# A nanobody against a fern phytocyanin domain

A histidine on a short helix, just past a valine-proline-glycine loop, is the landmark of this binding site. The target is a phytocyanin domain-containing protein from Pteridaceae, and the binder is a 120-residue nanobody. All structures and outcomes here are computed, so "stronger" and "weaker" describe predictions and not measured affinities.

Target sequence: MEGGLPFLVLLLNLYVGLSAASTFKVGGDAGWALNVDMQAWADSQRFYPGDVLEFDYNKEAHDVVEVTEEGFERCTAEDAIATFRSGADRIALQTESTRYFICSVPGHCPAGMKVRIQTV

Starting nanobody: QVQLQESGGGLVQPGGSLRLSCAASGSISSMNLLGWYRQDPGKGRELVALIESSGVTFYAGSVKGRFTISRDNAKNTVYLEMSSLKPEDTAVYYCNAFRFGANGGRGDFWGQGTQVTVSS

Here is the predicted structure of the unmutated complex.
């Protein structure tokens, strides 16, 4: 029974995988801004528990509001889950979930400043 | 506490040009965002153009390359230069000024609107 090295390699891979986290700048190089296809950016990647979203933006022009699916579809922050406005917000993706973020400045969400993040 | 008044609308033939002006009663240099919106009867307001305090601009896809937003802080005026006008640009145009206030408050100010009609 060869349980030593293959088992150790498996445990090391699990340990490294569980402790490794990736940080994603939402919107890529452009950041959280108008004129960015946010959903195409999100859909081009995979997100796992432990990953971190970084929202980088001009805090005089934008905010980051976590909303429900309804709030995302209707572009409303009326029942916001959380509100961020530092200009450099870090948000941990702690569990498998689907989370929704918008900019609540009038007109920005309908213009495309919104993103659905699925963590698998 | 900021009053906005649009002017410069009117009737113009397709392919023509107009310059909209938005005069403010208070300083626009304190505003985080200045913008132009438009509205067809019975519909919601559509974002047309924005300019951030940093100078970054946004244009709706339908007007990109034809419209230019600008600001003159000394004159407390926001402009929308419109060229190559099309019948679908017919709408009431509204000026907007927005700022984040202290303690999560928001300043969101609108003008009364100016009619632009593009018809042959």
């Amino acid at each position: 029974m060869e349980g030593g090295l293959p088992f150790l390699v498996l445990l090391l891979n699990l340990y490294v995988g569980l402790s490794a986290a990736s940080t994603f700048k939402v919107g890529g190089d452009a950041g959280w801004a108008l004129n960015v296809d946010m959903q195409a950016w999100a859909d081009s990647q995979r997100f796992y528990p432990g990953d971190v979203l970084e929202f980088d933006y001009n805090k005089e022009a934008h905010d980051v509001v976590e909303v429900t699916e309804e709030g995302f579809e209707r572009c409303t922050a009326e029942d916001a889950i959380a509100t961020f406005r530092s200009g450099a917000d870090r948000i941990a993706l702690q569990t498998e979930s689907t989370r929704y973020f918008i900019c609540s400045v009038p007109g920005h969400c309908p213009a495309g400043m919104k993103v659905r993040i699925q963590t698998v | 506490q900021v009053q906005l008044q649009e002017s410069g609308g009117g009737l113009v033939q397709p392919g023509g040009s107009l310059r909209l002006s938005c005069a403010a009663s208070g300083s626009i240099s304190s505003m985080n965002l200045l913008g132009w919106y438009r509205q067809d009867p019975g519909k919601g307001r559509e974002l047309v153009a924005l300019i951030e305090s940093s100078g970054v601009t946004f244009y709706a896809g339908s007007v990109k390359g034809r419209f230019t937003i600008s600001r003159d802080n000394a004159k407390n005026t926001v402009y929308l230069e419109m060229s190559s006008l099309k019948p679908e640009d017919t709408a009431v145009y509204y000026c907007n000024a927005f700022r984040f206030g202290a303690n999560g408050g928001r300043g969101d100010f609108w003008g009364q609107g100016t009619q632009v009609t593009v018809s042959s």

Residues are numbered sequentially along each chain, not by an antibody scheme. The landmark is target His108, and the loop before it holds Val105, Pro106 and Gly107. Other target loops contribute Leu34, Asn35, Arg85 and the stretch from Lys59 to Asp63. Each variant makes one substitution in the current lead, initially the starting nanobody, and is compared with that lead.

## 1. Leucine 33 to valine

Changing leucine 33 to valine in CDR1 gives stronger predicted binding. The leucine rests against target Ala61, Val105 and His108, whereas the shorter valine keeps only Val105. Binder Tyr37 also comes to lie against target Gly107. A compact side chain may let the surfaces settle together more easily, despite touching less itself. This variant becomes the current lead.

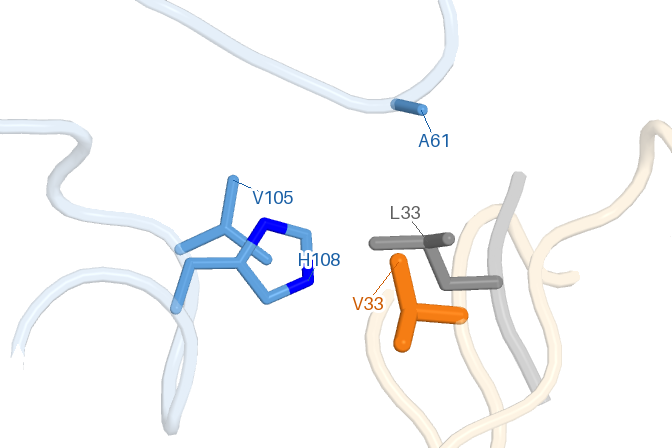
Leucine 33 to valine beside target Ala61, Val105 and His108, with the old side chain gray, the new one orange and target residues blue. Each close-up shows one of several predicted models, with close polar atoms joined by dashes; a bond that most other predictions lack is treated as absent in the text.

## 2. Phenylalanine 100 to leucine

With phenylalanine 100 changed to leucine in CDR3, predicted binding is much weaker. The ring lies against target Glu60, His62, Arg85 and Val105. Leucine contacts Glu60, Ala61 and His62 but misses Arg85 and Val105. Binder Arg106 also loses its hydrogen bond to the target Ser104 backbone and sits near the like charge of Arg85. Hydrophobicity alone seems insufficient here, and Phe100 stays.

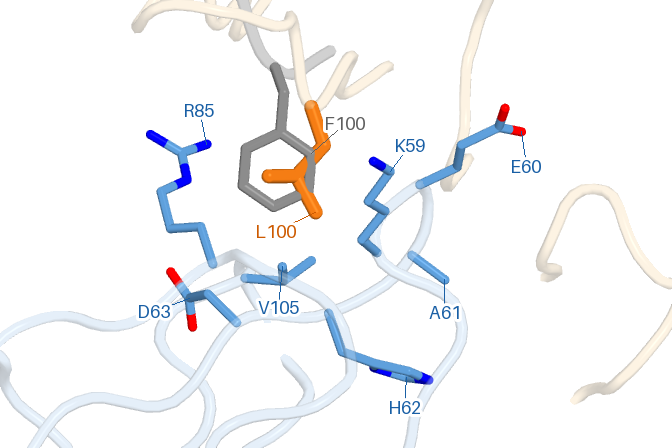
Phenylalanine 100 to leucine, with target Glu60, His62, Arg85 and Val105 among the residues drawn.

## 3. Alanine 102 to serine

Substituting alanine 102 to serine in CDR3 leaves predicted binding essentially unchanged. Neither residue makes a lasting contact with the target, so the added hydroxyl has no evident partner there. The lead keeps alanine.

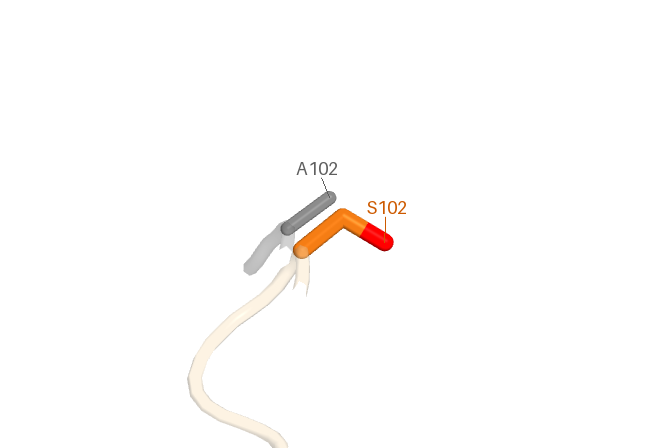
Alanine 102 to serine, with no target residue near enough to draw.

## 4. Serine 53 to aspartate

Predicted binding is about the same after changing serine 53 to aspartate in CDR2. Serine only grazes target Glu60, and aspartate grazes Asn58 and Glu60. Elsewhere, binder Tyr37 moves its hydrogen bond from the target Pro106 backbone to that of Gly107, and binder Asn32 loses one to Glu60. Position 53 is probably too peripheral for the charge to matter much. Serine remains.

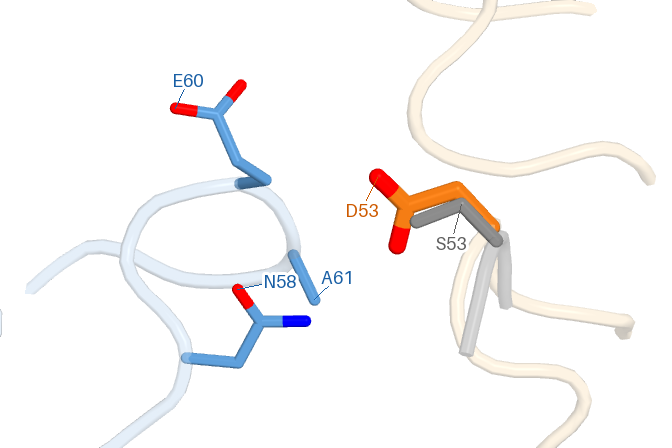
Serine 53 to aspartate near target Asn58, Glu60 and Ala61.

## 5. Phenylalanine 100 to glutamate

Changing phenylalanine 100 to glutamate makes predicted binding far weaker. Glutamate forms a salt bridge with target Arg85 but gives up the ring's packing. Binder Val33 leaves Val105, and hydrogen bonds from binder Asn32 to Glu60 and binder Glu52 to His62 disappear. An ion pair apparently cannot replace a broad aromatic face, especially with acidic target Glu60 and Asp63 nearby. The lead is unchanged.

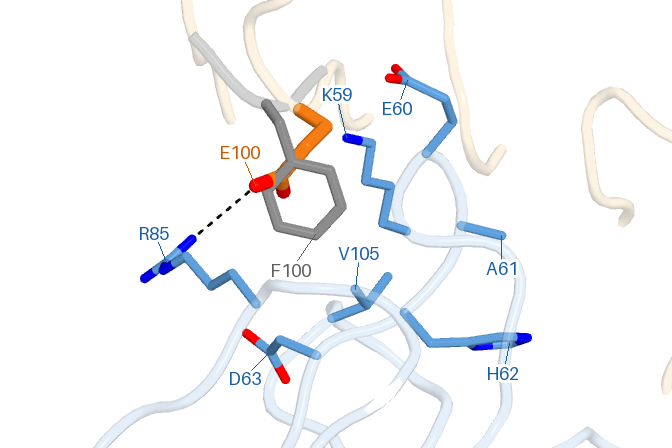
Phenylalanine 100 to glutamate, shown with target Arg85, Val105 and Lys59 through Asp63.

## 6. Phenylalanine 100 to tryptophan

The substitution of phenylalanine 100 to tryptophan strengthens predicted binding. The indole keeps contact with target Glu60, Arg85 and Val105, trades His62 for Asp63, and hydrogen-bonds to the Glu60 backbone. A wider ring with its own hydrogen-bond donor plausibly suits this partly polar surface. Elsewhere, binder Leu47 gains target Ala111, Leu50 gains Gly107, and Tyr37 bonds to the Gly107 backbone instead of Pro106. The current lead now carries Val33 and Trp100.

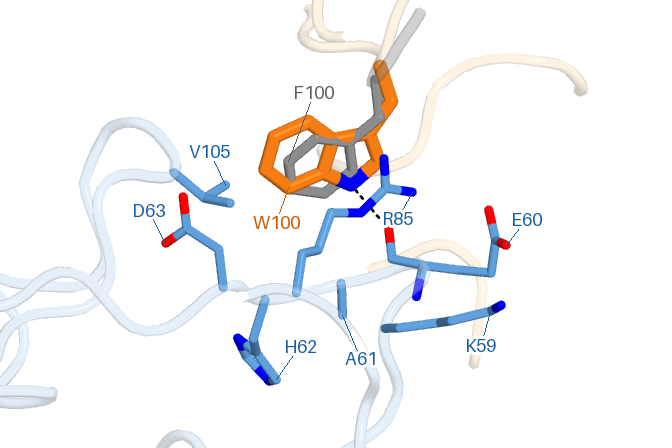
Phenylalanine 100 to tryptophan amid target residues including Glu60, Asp63, Arg85 and Val105.

## 7. Phenylalanine 58 to lysine

When CDR2 is changed from phenylalanine 58 to lysine, predicted binding weakens sharply. Lysine keeps the ring's contact with target Ala111 and adds a hydrogen bond to Asn35. However, the backbone of binder Thr57 loses its own bond to Asn35, and binder Asn32 loses packing and a hydrogen bond at Glu60. A flexible, charged chain may support this edge less well than a rigid ring. Phe58 is retained.

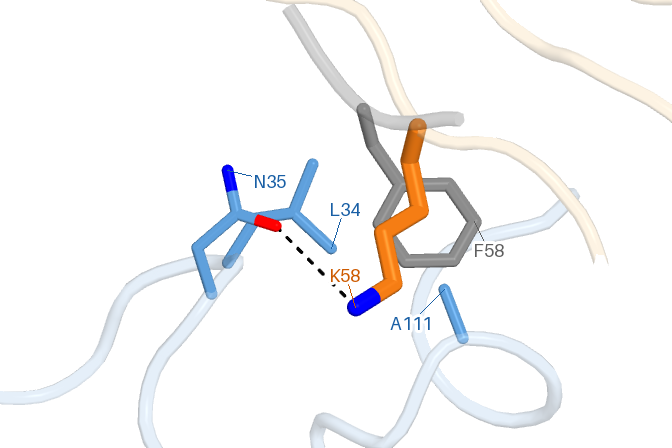
Phenylalanine 58 to lysine beside target Leu34, Asn35 and Ala111.

## 8. Phenylalanine 98 to methionine

Taking phenylalanine 98 to methionine in CDR3 yields much weaker predicted binding. The ring covers target Val105 and Pro106, while methionine reaches only Val105. Binder Leu47 and Leu50 lose Ala111 and Gly107 respectively, and binder Arg106 loses a salt bridge to target Asp63. The fit against this nonpolar loop seems sensitive to the exact side chain, and the lead keeps Phe98.

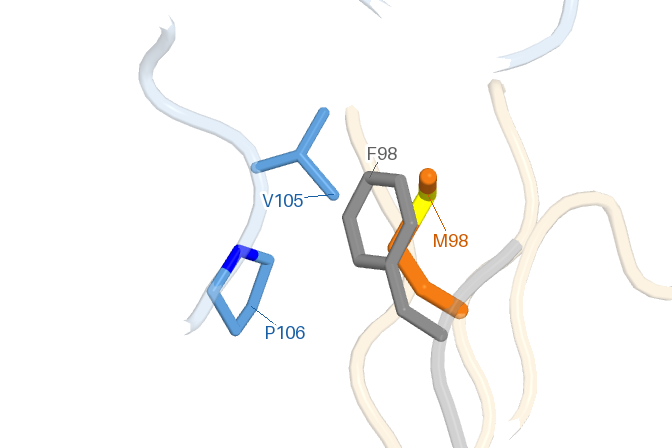
Phenylalanine 98 to methionine against target Val105 and Pro106.

## 9. Glutamate 52 to threonine

Predicted binding becomes far weaker on changing glutamate 52 to threonine in CDR2. Glutamate lies against target Leu34 and hydrogen-bonds to His62. Threonine instead contacts Glu60 and Ala61, with a hydrogen bond to Glu60, while binder Asn32 loses its hold on that residue. The long carboxylate's reach to a histidine may help set the binding pose. Glu52 stays.

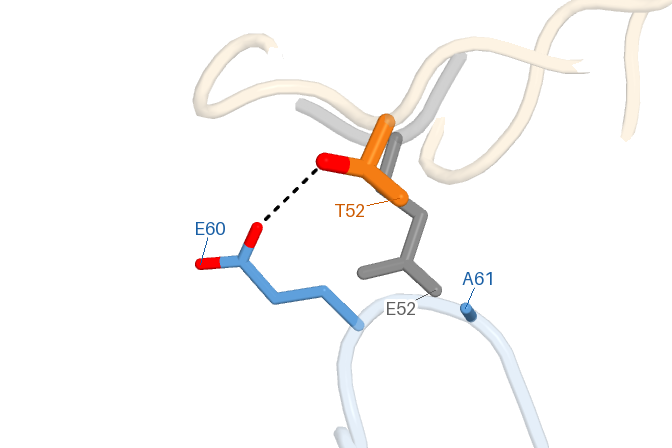
Glutamate 52 to threonine near target Glu60 and Ala61, with the old binder superposed on the new pose.

## 10. Leucine 50 to isoleucine

Changing leucine 50 to isoleucine in CDR2 makes no clear difference to predicted binding. Leucine sits against target Gly107, whereas isoleucine only brushes Gly107 and His108. Binder Asn32 also drops a hydrogen bond to Glu60. Similar size and hydrophobicity probably make the exchange tolerable, but the lead keeps leucine.

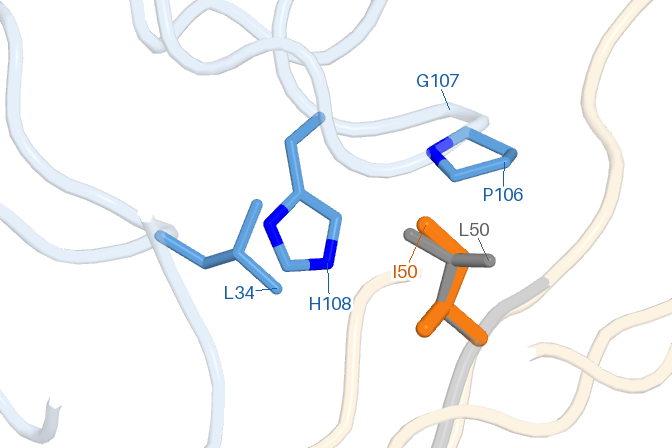
Leucine 50 to isoleucine beside target Leu34, Pro106, Gly107 and His108.

## 11. Tryptophan 100 to asparagine

The variant with tryptophan 100 changed to asparagine has much weaker predicted binding. Asparagine hydrogen-bonds to the target Lys59 backbone, but the indole's packing and its bond to Glu60 are gone. As with leucine and glutamate here, binder Arg106 ends up near target Arg85. The pattern suggests that a large ring both covers the surface and helps keep those positive charges apart. Trp100 remains.

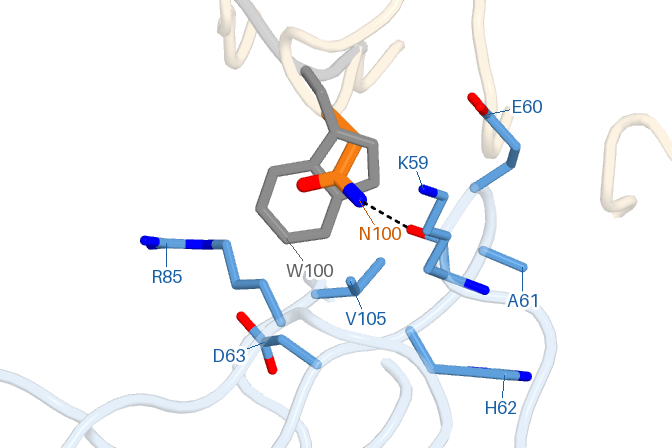
Tryptophan 100 to asparagine, with target Lys59, Glu60, Asp63, Arg85 and Val105 among the residues drawn.

## 12. Asparagine 32 to phenylalanine

Substituting asparagine 32 to phenylalanine in CDR1 weakens predicted binding. Asparagine rests on target Glu60 and hydrogen-bonds to both its backbone and side chain. Phenylalanine finds no stable target contact, and binder Arg106 loses its salt bridge to Asp63. The ring may be too bulky to settle against this loop, so the variant is set aside.

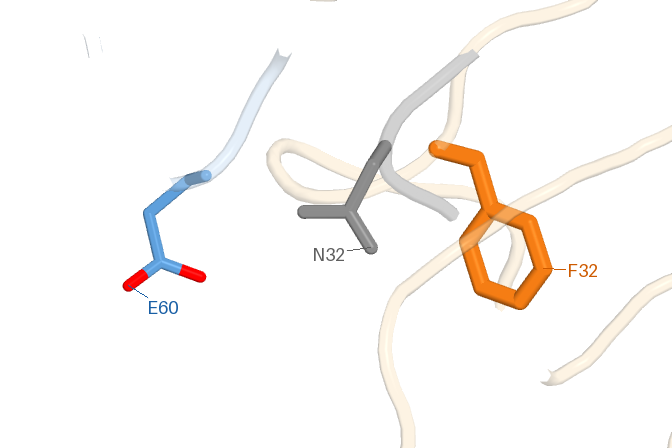
Asparagine 32 to phenylalanine near target Glu60.

## 13. Phenylalanine 98 to tyrosine

Going from phenylalanine 98 to tyrosine leaves predicted binding far weaker. Both rings lie against target Val105 and Pro106. Binder Trp100 gains contact with His62, and binder Arg106 loses its bond to the Ser104 backbone, but these shifts hardly explain so large a drop. The hydroxyl may be crowded or lack a partner. Together with methionine, this suggests a narrow preference for Phe98, which stays.

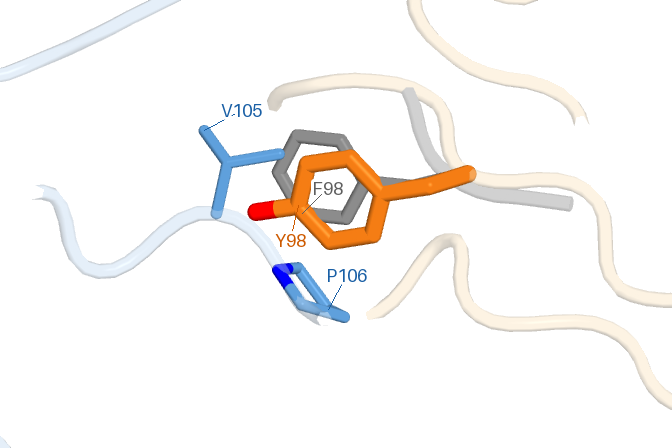
Phenylalanine 98 to tyrosine against target Val105 and Pro106.

## 14. Leucine 50 to tyrosine

With leucine 50 changed to tyrosine, predicted binding is weaker. The ring contacts target Leu34 and His108 instead of Gly107. Binder Val33 shifts from Val105 to Ala61, Leu47 leaves Ala111, and Tyr37 returns its hydrogen bond to the Pro106 backbone. The extra bulk appears to disturb the fit along this loop and helix. Leu50 is kept.

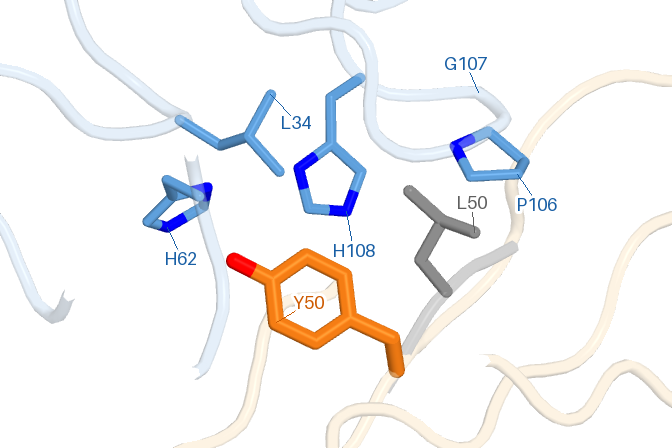
Leucine 50 to tyrosine, shown with target Leu34, His62, Pro106, Gly107 and His108.

## 15. Asparagine 32 to valine

Changing asparagine 32 to valine produces stronger predicted binding. Valine gives up the hydrogen bonds to target Glu60 and nestles against Ala61, while binder Glu52 gains a hydrogen bond to His108. The salt bridge from binder Arg106 to Asp63 is lost, as it is with phenylalanine here. Neither that bridge nor the Glu60 bonds therefore seem essential, and compact nonpolar packing may matter more. Val32 joins the current lead.

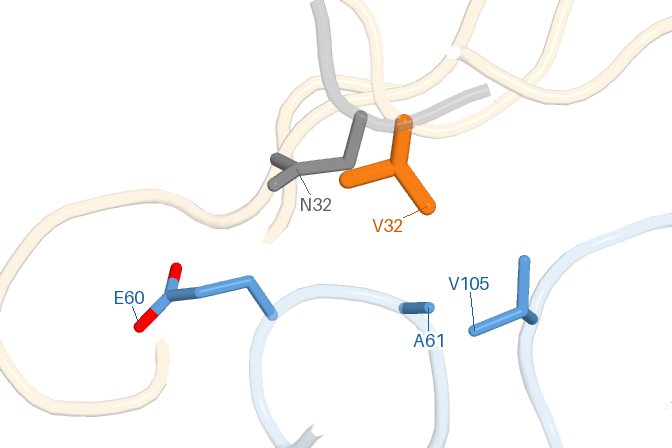
Asparagine 32 to valine beside target Glu60, Ala61 and Val105.

## 16. Leucine 50 to aspartate

Predicted binding is much weaker after changing leucine 50 to aspartate. Aspartate hydrogen-bonds to target His108 but abandons the packing on Gly107. Binder Glu52 loses both His108 and Leu34, and binder Leu47 loses Ala111. The new carboxylate may compete with Glu52 while placing charge where a nonpolar group fits better. The lead keeps Leu50.

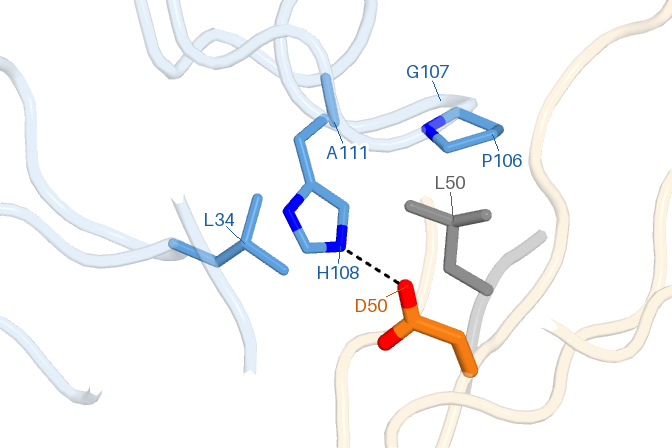
Leucine 50 to aspartate among target Leu34, Pro106, Gly107, His108 and Ala111.

## The resulting design

The best design is variant 15, which combines leucine 33 to valine, phenylalanine 100 to tryptophan and asparagine 32 to valine. Its predicted binding is far stronger than that of the starting nanobody, and its interface is modelled with confidence.

Final nanobody: QVQLQESGGGLVQPGGSLRLSCAASGSISSMVVLGWYRQDPGKGRELVALIESSGVTFYAGSVKGRFTISRDNAKNTVYLEMSSLKPEDTAVYYCNAFRWGANGGRGDFWGQGTQVTVSS

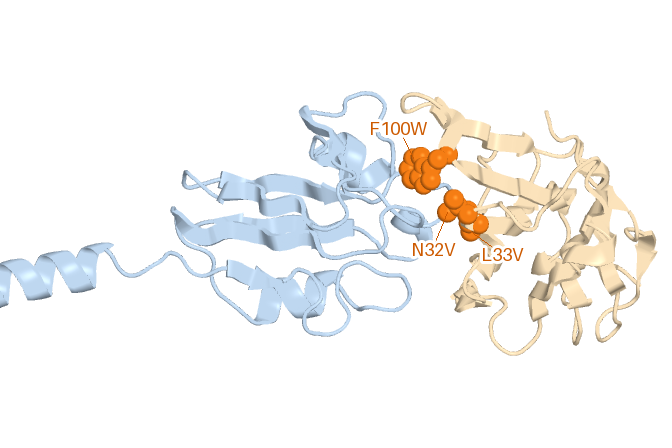
The final complex, with the target pale blue, the binder pale orange and side chains that differ from the start as orange spheres.

## What this target wants from a binder

The predictions favor two particular aromatic residues in CDR3. Binder position 100 does best with tryptophan, which spans target Glu60, Asp63, Arg85 and Val105 and bonds to the Glu60 backbone. Position 98 prefers phenylalanine over target Val105 and Pro106, where even tyrosine is a poor substitute.

Around them, the predictions favor valines at binder positions 32 and 33, facing target Ala61 and Val105, and leucine or isoleucine at 50, near Gly107. Phenylalanine at 58 covers target Ala111, and glutamate at 52 reaches a target histidine, His108 in the final model. Binder Tyr37, Leu47, Val56, Thr57 and Arg106 also contact the target, but no variant tests them directly. Positions 53 and 102 are indifferent to the substitutions tried.

The changes to avoid are bulky rings at 32 or 50, smaller nonaromatic residues at 100, a short side chain at 52, and charges in place of the packing residues at 50, 58 or 100. In these models, a new hydrogen bond or salt bridge does not make up for losing a well-fitted hydrophobic side chain.